A nanobody against a bacterial tail assembly chaperone

The target was a bacterial tail assembly chaperone: MTGPVYLTIGGKERKLRYDINAAADMEELMGGKSLLYVLSNPMAAGFSAIRILLWGGLKQAEKGLTLQRVGLMMQEYMESGGSVESLAAKIGDAVRKSKIMGEETTEETVESGDLGNGQ

The starting nanobody, numbered sequentially like the target, was: QVQLVETGGGLVQAGGSLRLSCAASGNISSIDIMGWYRQAPGKQRELVAAILRNGKSVYADSVQGRFTISRDNAKNAVYLQMNSLTPEDTAVYFCNAKRLSGSSFFVGSGYWGQGTQVTVSS

Here is the predicted structure of the unmutated complex.
Amino acid sequence: MTGPVYLTIGGKERKLRYDINAAADMEELMGGKSLLYVLSNPMAAGFSAIRILLWGGLKQAEKGLTLQRVGLMMQEYMESGGSVESLAAKIGDAVRKSKIMGEETTEETVESGDLGNGQ
Amino acid sequence: QVQLVETGGGLVQAGGSLRLSCAASGNISSIDIMGWYRQAPGKQRELVAAILRNGKSVYADSVQGRFTISRDNAKNAVYLQMNSLTPEDTAVYFCNAKRLSGSSFFVGSGYWGQGTQVTVSS
């Protein structure tokens, strides 16, 4: 496991890290859509989704953080030369490093064919 | 880079089945998510199903219960079993492979295959 991902936003360097509670909170705010679904569906990846994802990753270190405040941080970030793309890159890196979508698969744990019942 | 080759498309009667295959080659160690997308004439490309290296998967609502995505990590291949097909499933189906980092992951990102036509006749 590598160290935390950091993002300079809202005037300081902030830790971006996901845990299971953040994943559950984000999924609830996204209408029950799983994180994998949101990350795989470009039609779901608007400003609302990016703000929710950024909030979920920042809130472990930034107590009391609201979506409205994250929106303001995003606005300042872009006014200072940042981009939605660079935010998305940091989010993706942090999600990958946190392993909140599951452990990496070994050949023993992934069979060819059907994945079973779903759910 | 990553090259994706789709096979398995074709013409099938409504109610029938097809199995699509996508083989990945090149710098595949960078890939986190593989998936299938489709585009019908006059429509935007839409997600059909996606799968992580560990086998966890998601489906579009329109195909849930009829389609099954699967992955063979040793062969770097992903498959889509399509059952109970209807004419509304007619589209070009594209394989996609993406990494969860870099600037492109929200903007129709990753590597794409050439597409394979699926036509479902009534």

All structures, and all reported gains, losses and neutral effects, are computational estimates rather than measurements.

The first step combined L52I and V58T in the binder's CDR2, and it came out ahead in the prediction. I52 still rested against the target's L36 and M101, and T58 against its L36 and Y37. The pose shifted, but these unchanged partners offered no clear explanation for the gain. Both mutations entered the baseline.

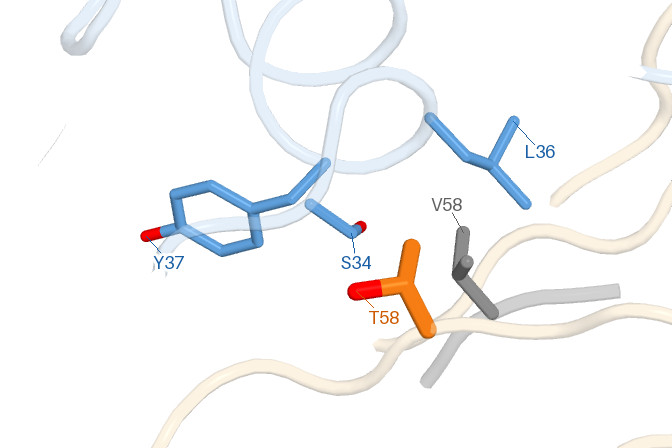
V58T beside target S34, L36 and Y37, with the old side chain gray, the new one orange and target residues blue. The close-ups each come from a single predicted structure, whose polar contacts are dashed; a bond that most other predictions lack is treated as absent in the text.

Next, T58Q in CDR2 and L100Y in CDR3 together ranked far worse. Q58 added a hydrogen bond to target S34, and Y100 extended leucine's contacts with target L39, G92 and R96 to include V95 and M101. However, the binder moved, its D61 lost a salt bridge to target K33, and its L47 left target S40. The larger side chains may have gained local contacts at the framework's expense. Neither was kept.

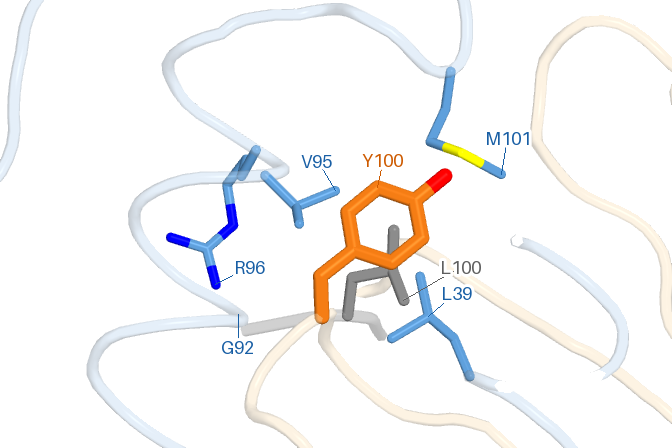
L100Y with target L39, G92, V95, R96 and M101.

The pair A50H and K56L was predicted to be severely damaging and was discarded. Both original residues had only grazed target L36, with A50 also near S40. The variant could not be placed reliably on the target, so its contacts were unknown. Histidine may have been too bulky for alanine's space, though K56L could also have contributed.

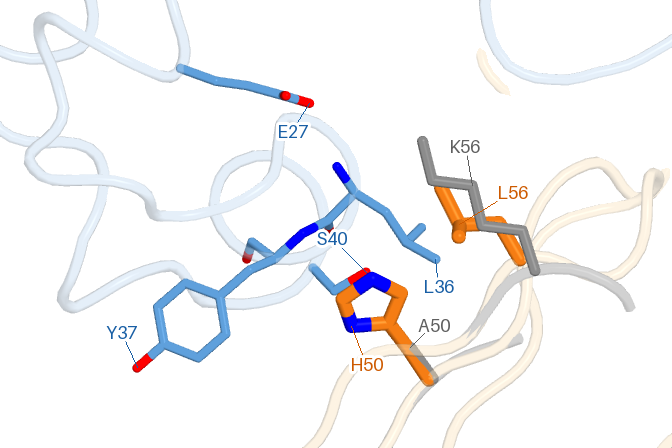
A50H and K56L laid onto the earlier pose, with target E27, L36, Y37 and S40.

A50L with G102Y came out far behind in the prediction and was also dropped. The binder's G102, in CDR3, had lightly brushed target A89. Again no trustworthy pose emerged. Each mutation enlarged a very small residue close to a target helix, so crowding was plausible at either site.

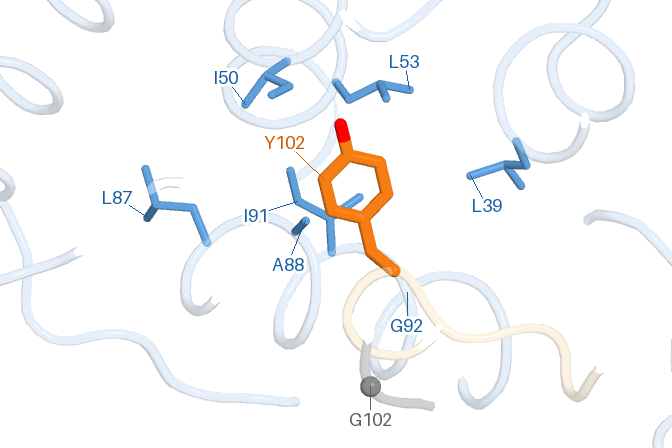
G102Y laid onto the earlier pose, with target L39, I50, L53, A88, I91 and G92.

On its own, S57F in CDR2 ranked worse. Serine had made only glancing contact with target L36. Phenylalanine instead lay against S112 and G116 near the target's C-terminus, and its backbone hydrogen-bonded to that of target G118. This polar, glycine-rich tail probably offered an aromatic ring little stable burial. Serine stayed.

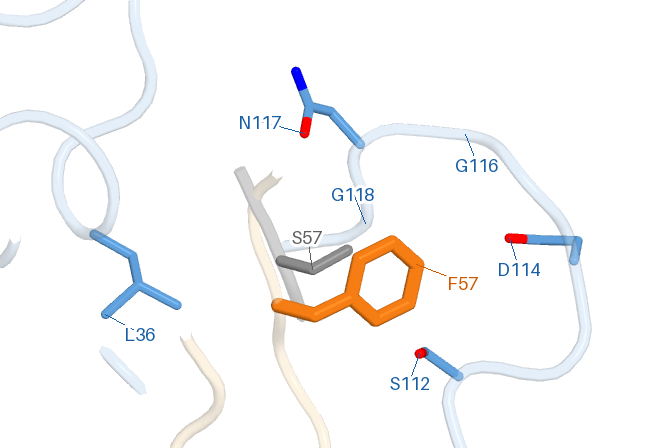
S57F with target L36, S112, G116 and G118.

The following step, I33V in CDR1 with S57G, was predicted to be damaging. V33 kept isoleucine's contact with target L36, while G57 only skimmed target L36 and G116. The pose changed, and the binder's L100 lost target G92. Trimming the side chains may have loosened the fit, and both were left out.

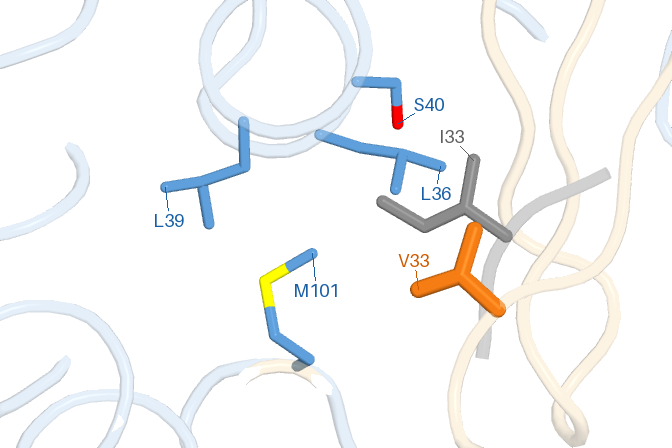
I33V with target L36, L39, S40 and M101.

A50L was then paired with F106R, and the design ranked far worse, leaving the baseline unchanged. The binder's F106, in CDR3, had lain against target E85 and A88. Arginine might in principle have paired with that glutamate, but no dependable pose was found. Every variant that enlarged binder A50 had lost its pose, which suggested a tight space, although each carried a second mutation.

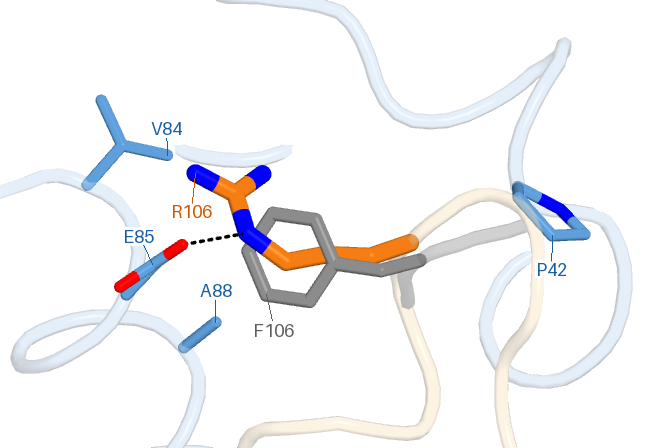
F106R with target P42, V84, E85 and A88.

N54W in CDR2 came out behind in the prediction. Tryptophan preserved asparagine's hydrogen bond to the backbone of target M101 and added contacts with target G102, E103 and E104. Meanwhile the pose shifted and binder L100 lost target G92. A large ring probably gained little from this acidic stretch, so asparagine was retained.

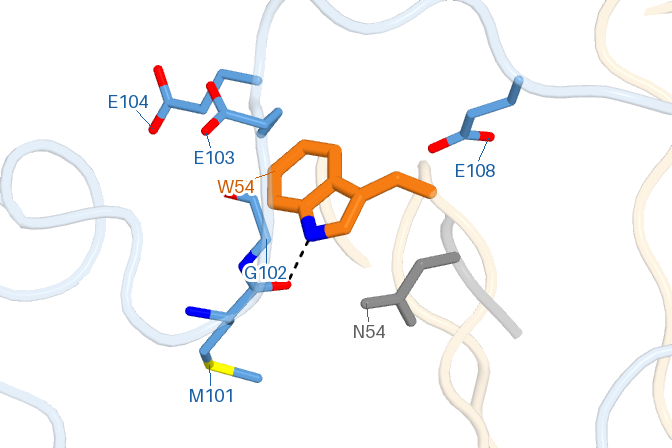
N54W with target M101, G102, E103 and E104.

The CDR3 charge reversal R99E was predicted to be tolerated, ranking about level with the baseline. Arginine had sat near the like charge of target R96, but glutamate found no lasting partner. Removing an apparent repulsion thus brought no clear benefit, and the mutation was not adopted.

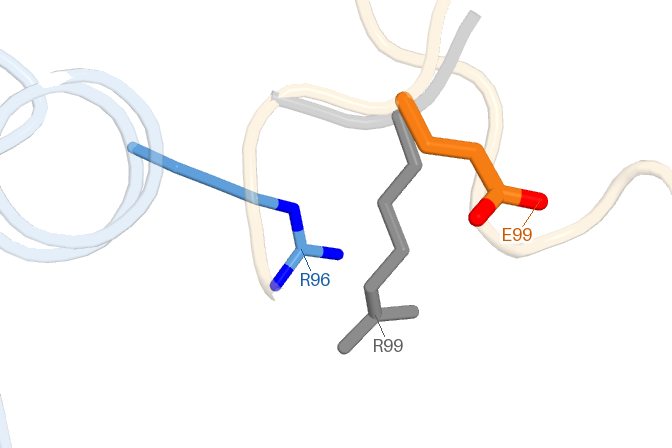
R99E with target R96.

When R99E was combined with T58V, the design ranked worse and was set aside. E99 again had no stable contact, and V58 met target L36 and Y37 just as threonine had. Since R99E alone was neutral, the return to valine was the likelier cost. Threonine has a similar shape but carries a hydroxyl, which may have suited a site near the target's polar S34.

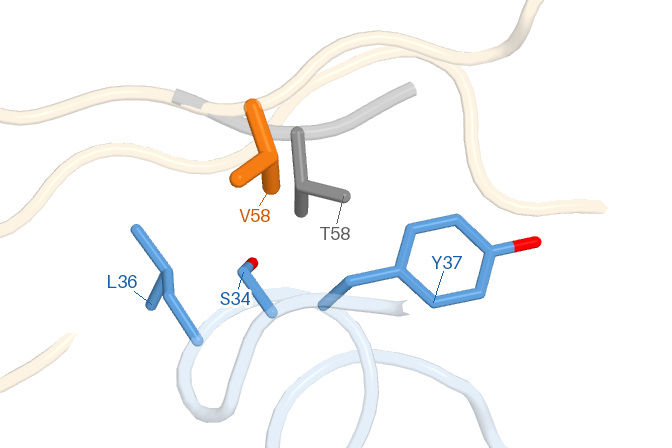
T58V with target S34, L36 and Y37.

F105W in CDR3 was predicted to be advantageous. Phenylalanine had contacted target L39, A45, L53 and A88. Tryptophan kept L39 and A88, exchanged the others for I91 and G92, and hydrogen-bonded to the backbone of A88. Its larger ring and NH donor probably suited this hydrophobic site between helices, supplying both burial and a directional bond. W105 joined the baseline.

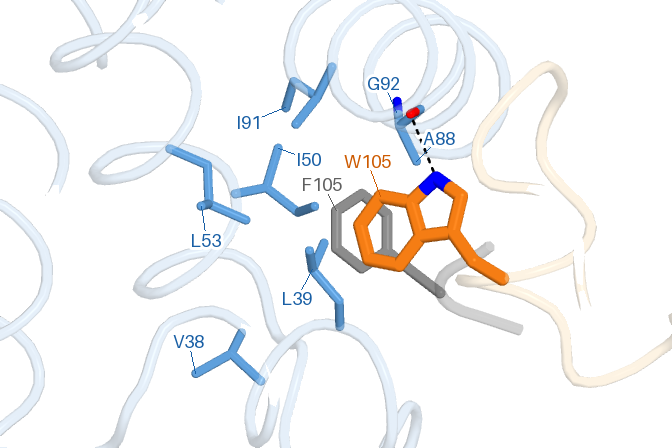
F105W with target L39, I50, L53, A88, I91 and G92.

Together, K56P and L100I came out behind in the prediction. Proline, like lysine, hardly met target L36. I100 kept target G92 and gained V95, but lost leucine's contacts with L39 and R96. Branching closer to the backbone may have spoiled that reach, although proline could also have strained CDR2. Neither was carried forward.

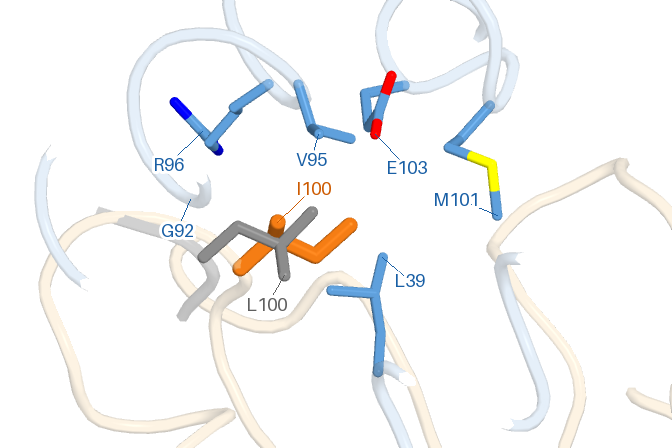
L100I with target L39, G92, V95, R96 and M101.

The CDR3 pair S104E and V107T ranked better. Binder position 104 had no persistent target contact before or after, and position 107 remained in marginal contact with target E85. The pose shifted, however, and W105 gained target I50 and L53. The benefit may therefore have been indirect, through the seating of the loop, and could not be assigned to either mutation. Both entered the baseline.

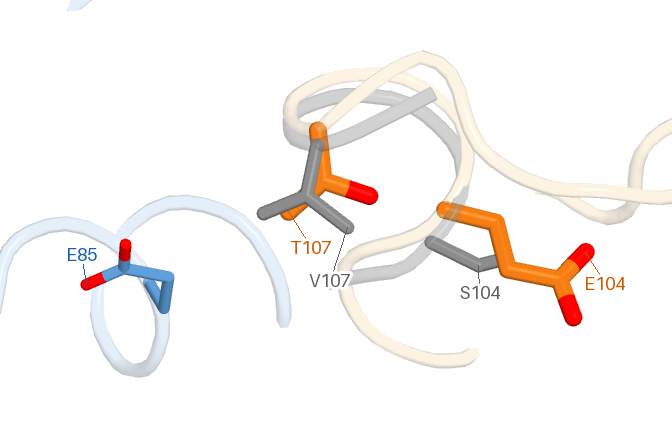
V107T and S104E with target E85.

T58M with K98R in CDR3 was predicted to be damaging and was not kept. M58 retained target L36 and Y37, while R98 pressed against target S40, which lysine had only brushed. As the binder shifted, its D61 lost the salt bridge to target K33. The same loss had accompanied Q58, hinting that long side chains at 58 displaced the framework, though neither was tested alone.

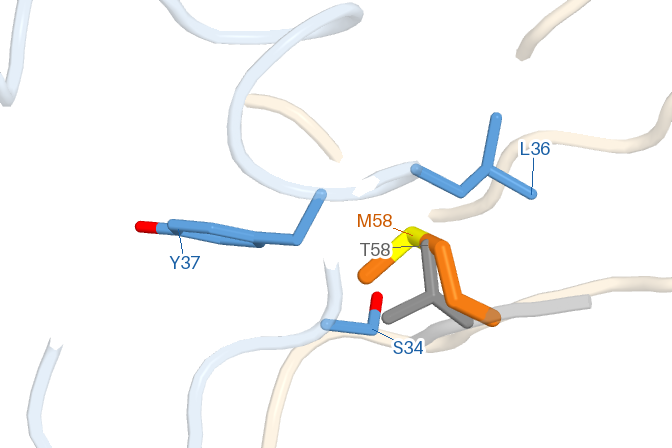
T58M with target S34, L36 and Y37.

S103A and S109G in CDR3 were predicted to be tolerated, with no real change in rank. A103 weakened serine's contact with target E85 and just reached A89, while binder position 109 had no regular partner in either form. These side chains apparently contributed little, and the baseline stood.

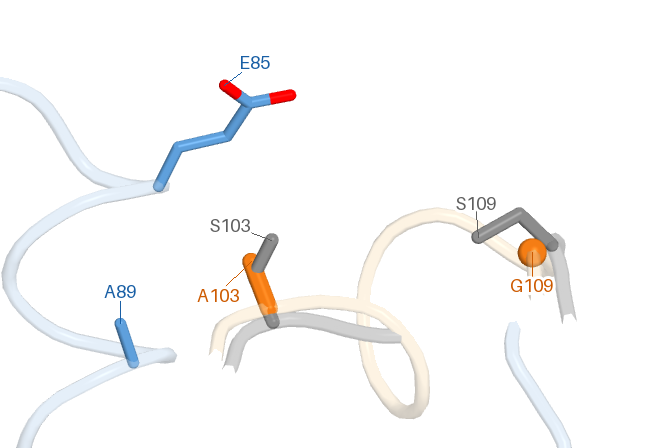
S103A and S109G with target E85 and A89.

D32Q in CDR1 with W105I came out far behind in the prediction. Glutamine gave up aspartate's salt bridge to target R96. I105 touched only target L39 and G92, losing I50, L53, I91 and the hydrogen bond to A88. The pose moved, and binder N54 lost its bond to target M101. Either the lost charge or the lost ring could have driven the decline, and both mutations were rejected.

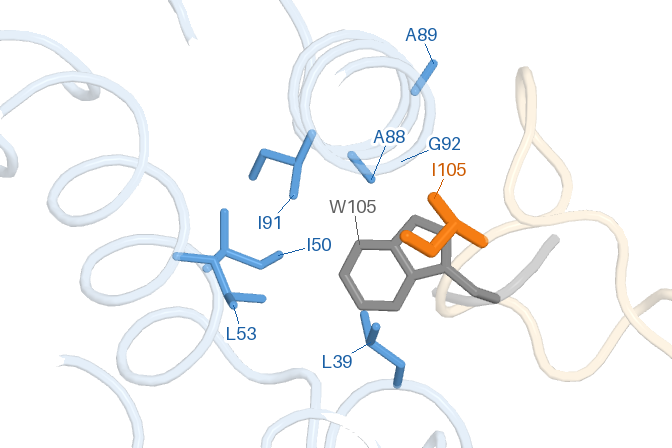
W105I with target L39, I50, L53, A88, I91 and G92.

The best design overall carried L52I, V58T, S104E, F105W and V107T. It ranked far better than the start and had a confidently predicted interface: QVQLVETGGGLVQAGGSLRLSCAASGNISSIDIMGWYRQAPGKQRELVAAIIRNGKSTYADSVQGRFTISRDNAKNAVYLQMNSLTPEDTAVYFCNAKRLSGSEWFTGSGYWGQGTQVTVSS

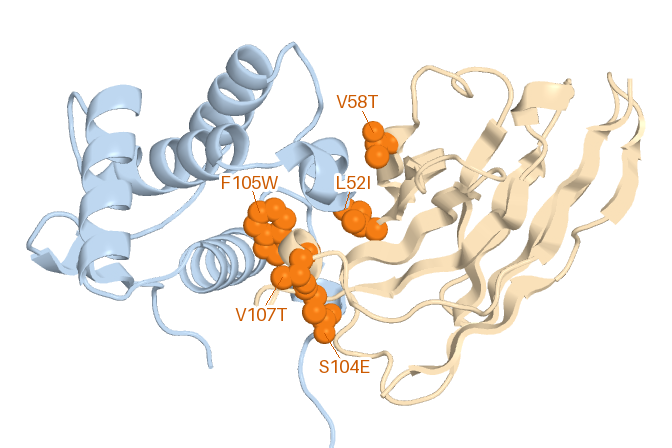
The final complex, with the target pale blue, the binder pale orange and side chains that differ from the start as orange spheres.

Against this target, the predictions favored a hydrophobic CDR3 anchor. Tryptophan at binder position 105, the only mutation advantageous in isolation, lay among target L39, I50, L53 and I91 and bonded to the backbone of A88. Beside it, binder F106 covered target A45, I50, V84 and A88, and binder L100 spanned target L39, G92 and R96. The patch around target L36 and Y37 took aliphatic side chains at binder positions 33, 47 and 52, with a compact threonine at 58.

The favored design also kept its polar links: salt bridges from binder D32, R53 and D61 to target R96, E107 and K33, respectively, and hydrogen bonds from binder Y37 and N54 to the backbones of target S40 and M101. Polar residues at binder positions 104 and 107 were favored as a pair. The predictions argued against aromatic rings at binder positions 54 and 57 and, less directly, against enlarging A50, lengthening T58 or replacing L100. Extra contacts alone were a poor guide, especially when a shift in pose broke existing ones.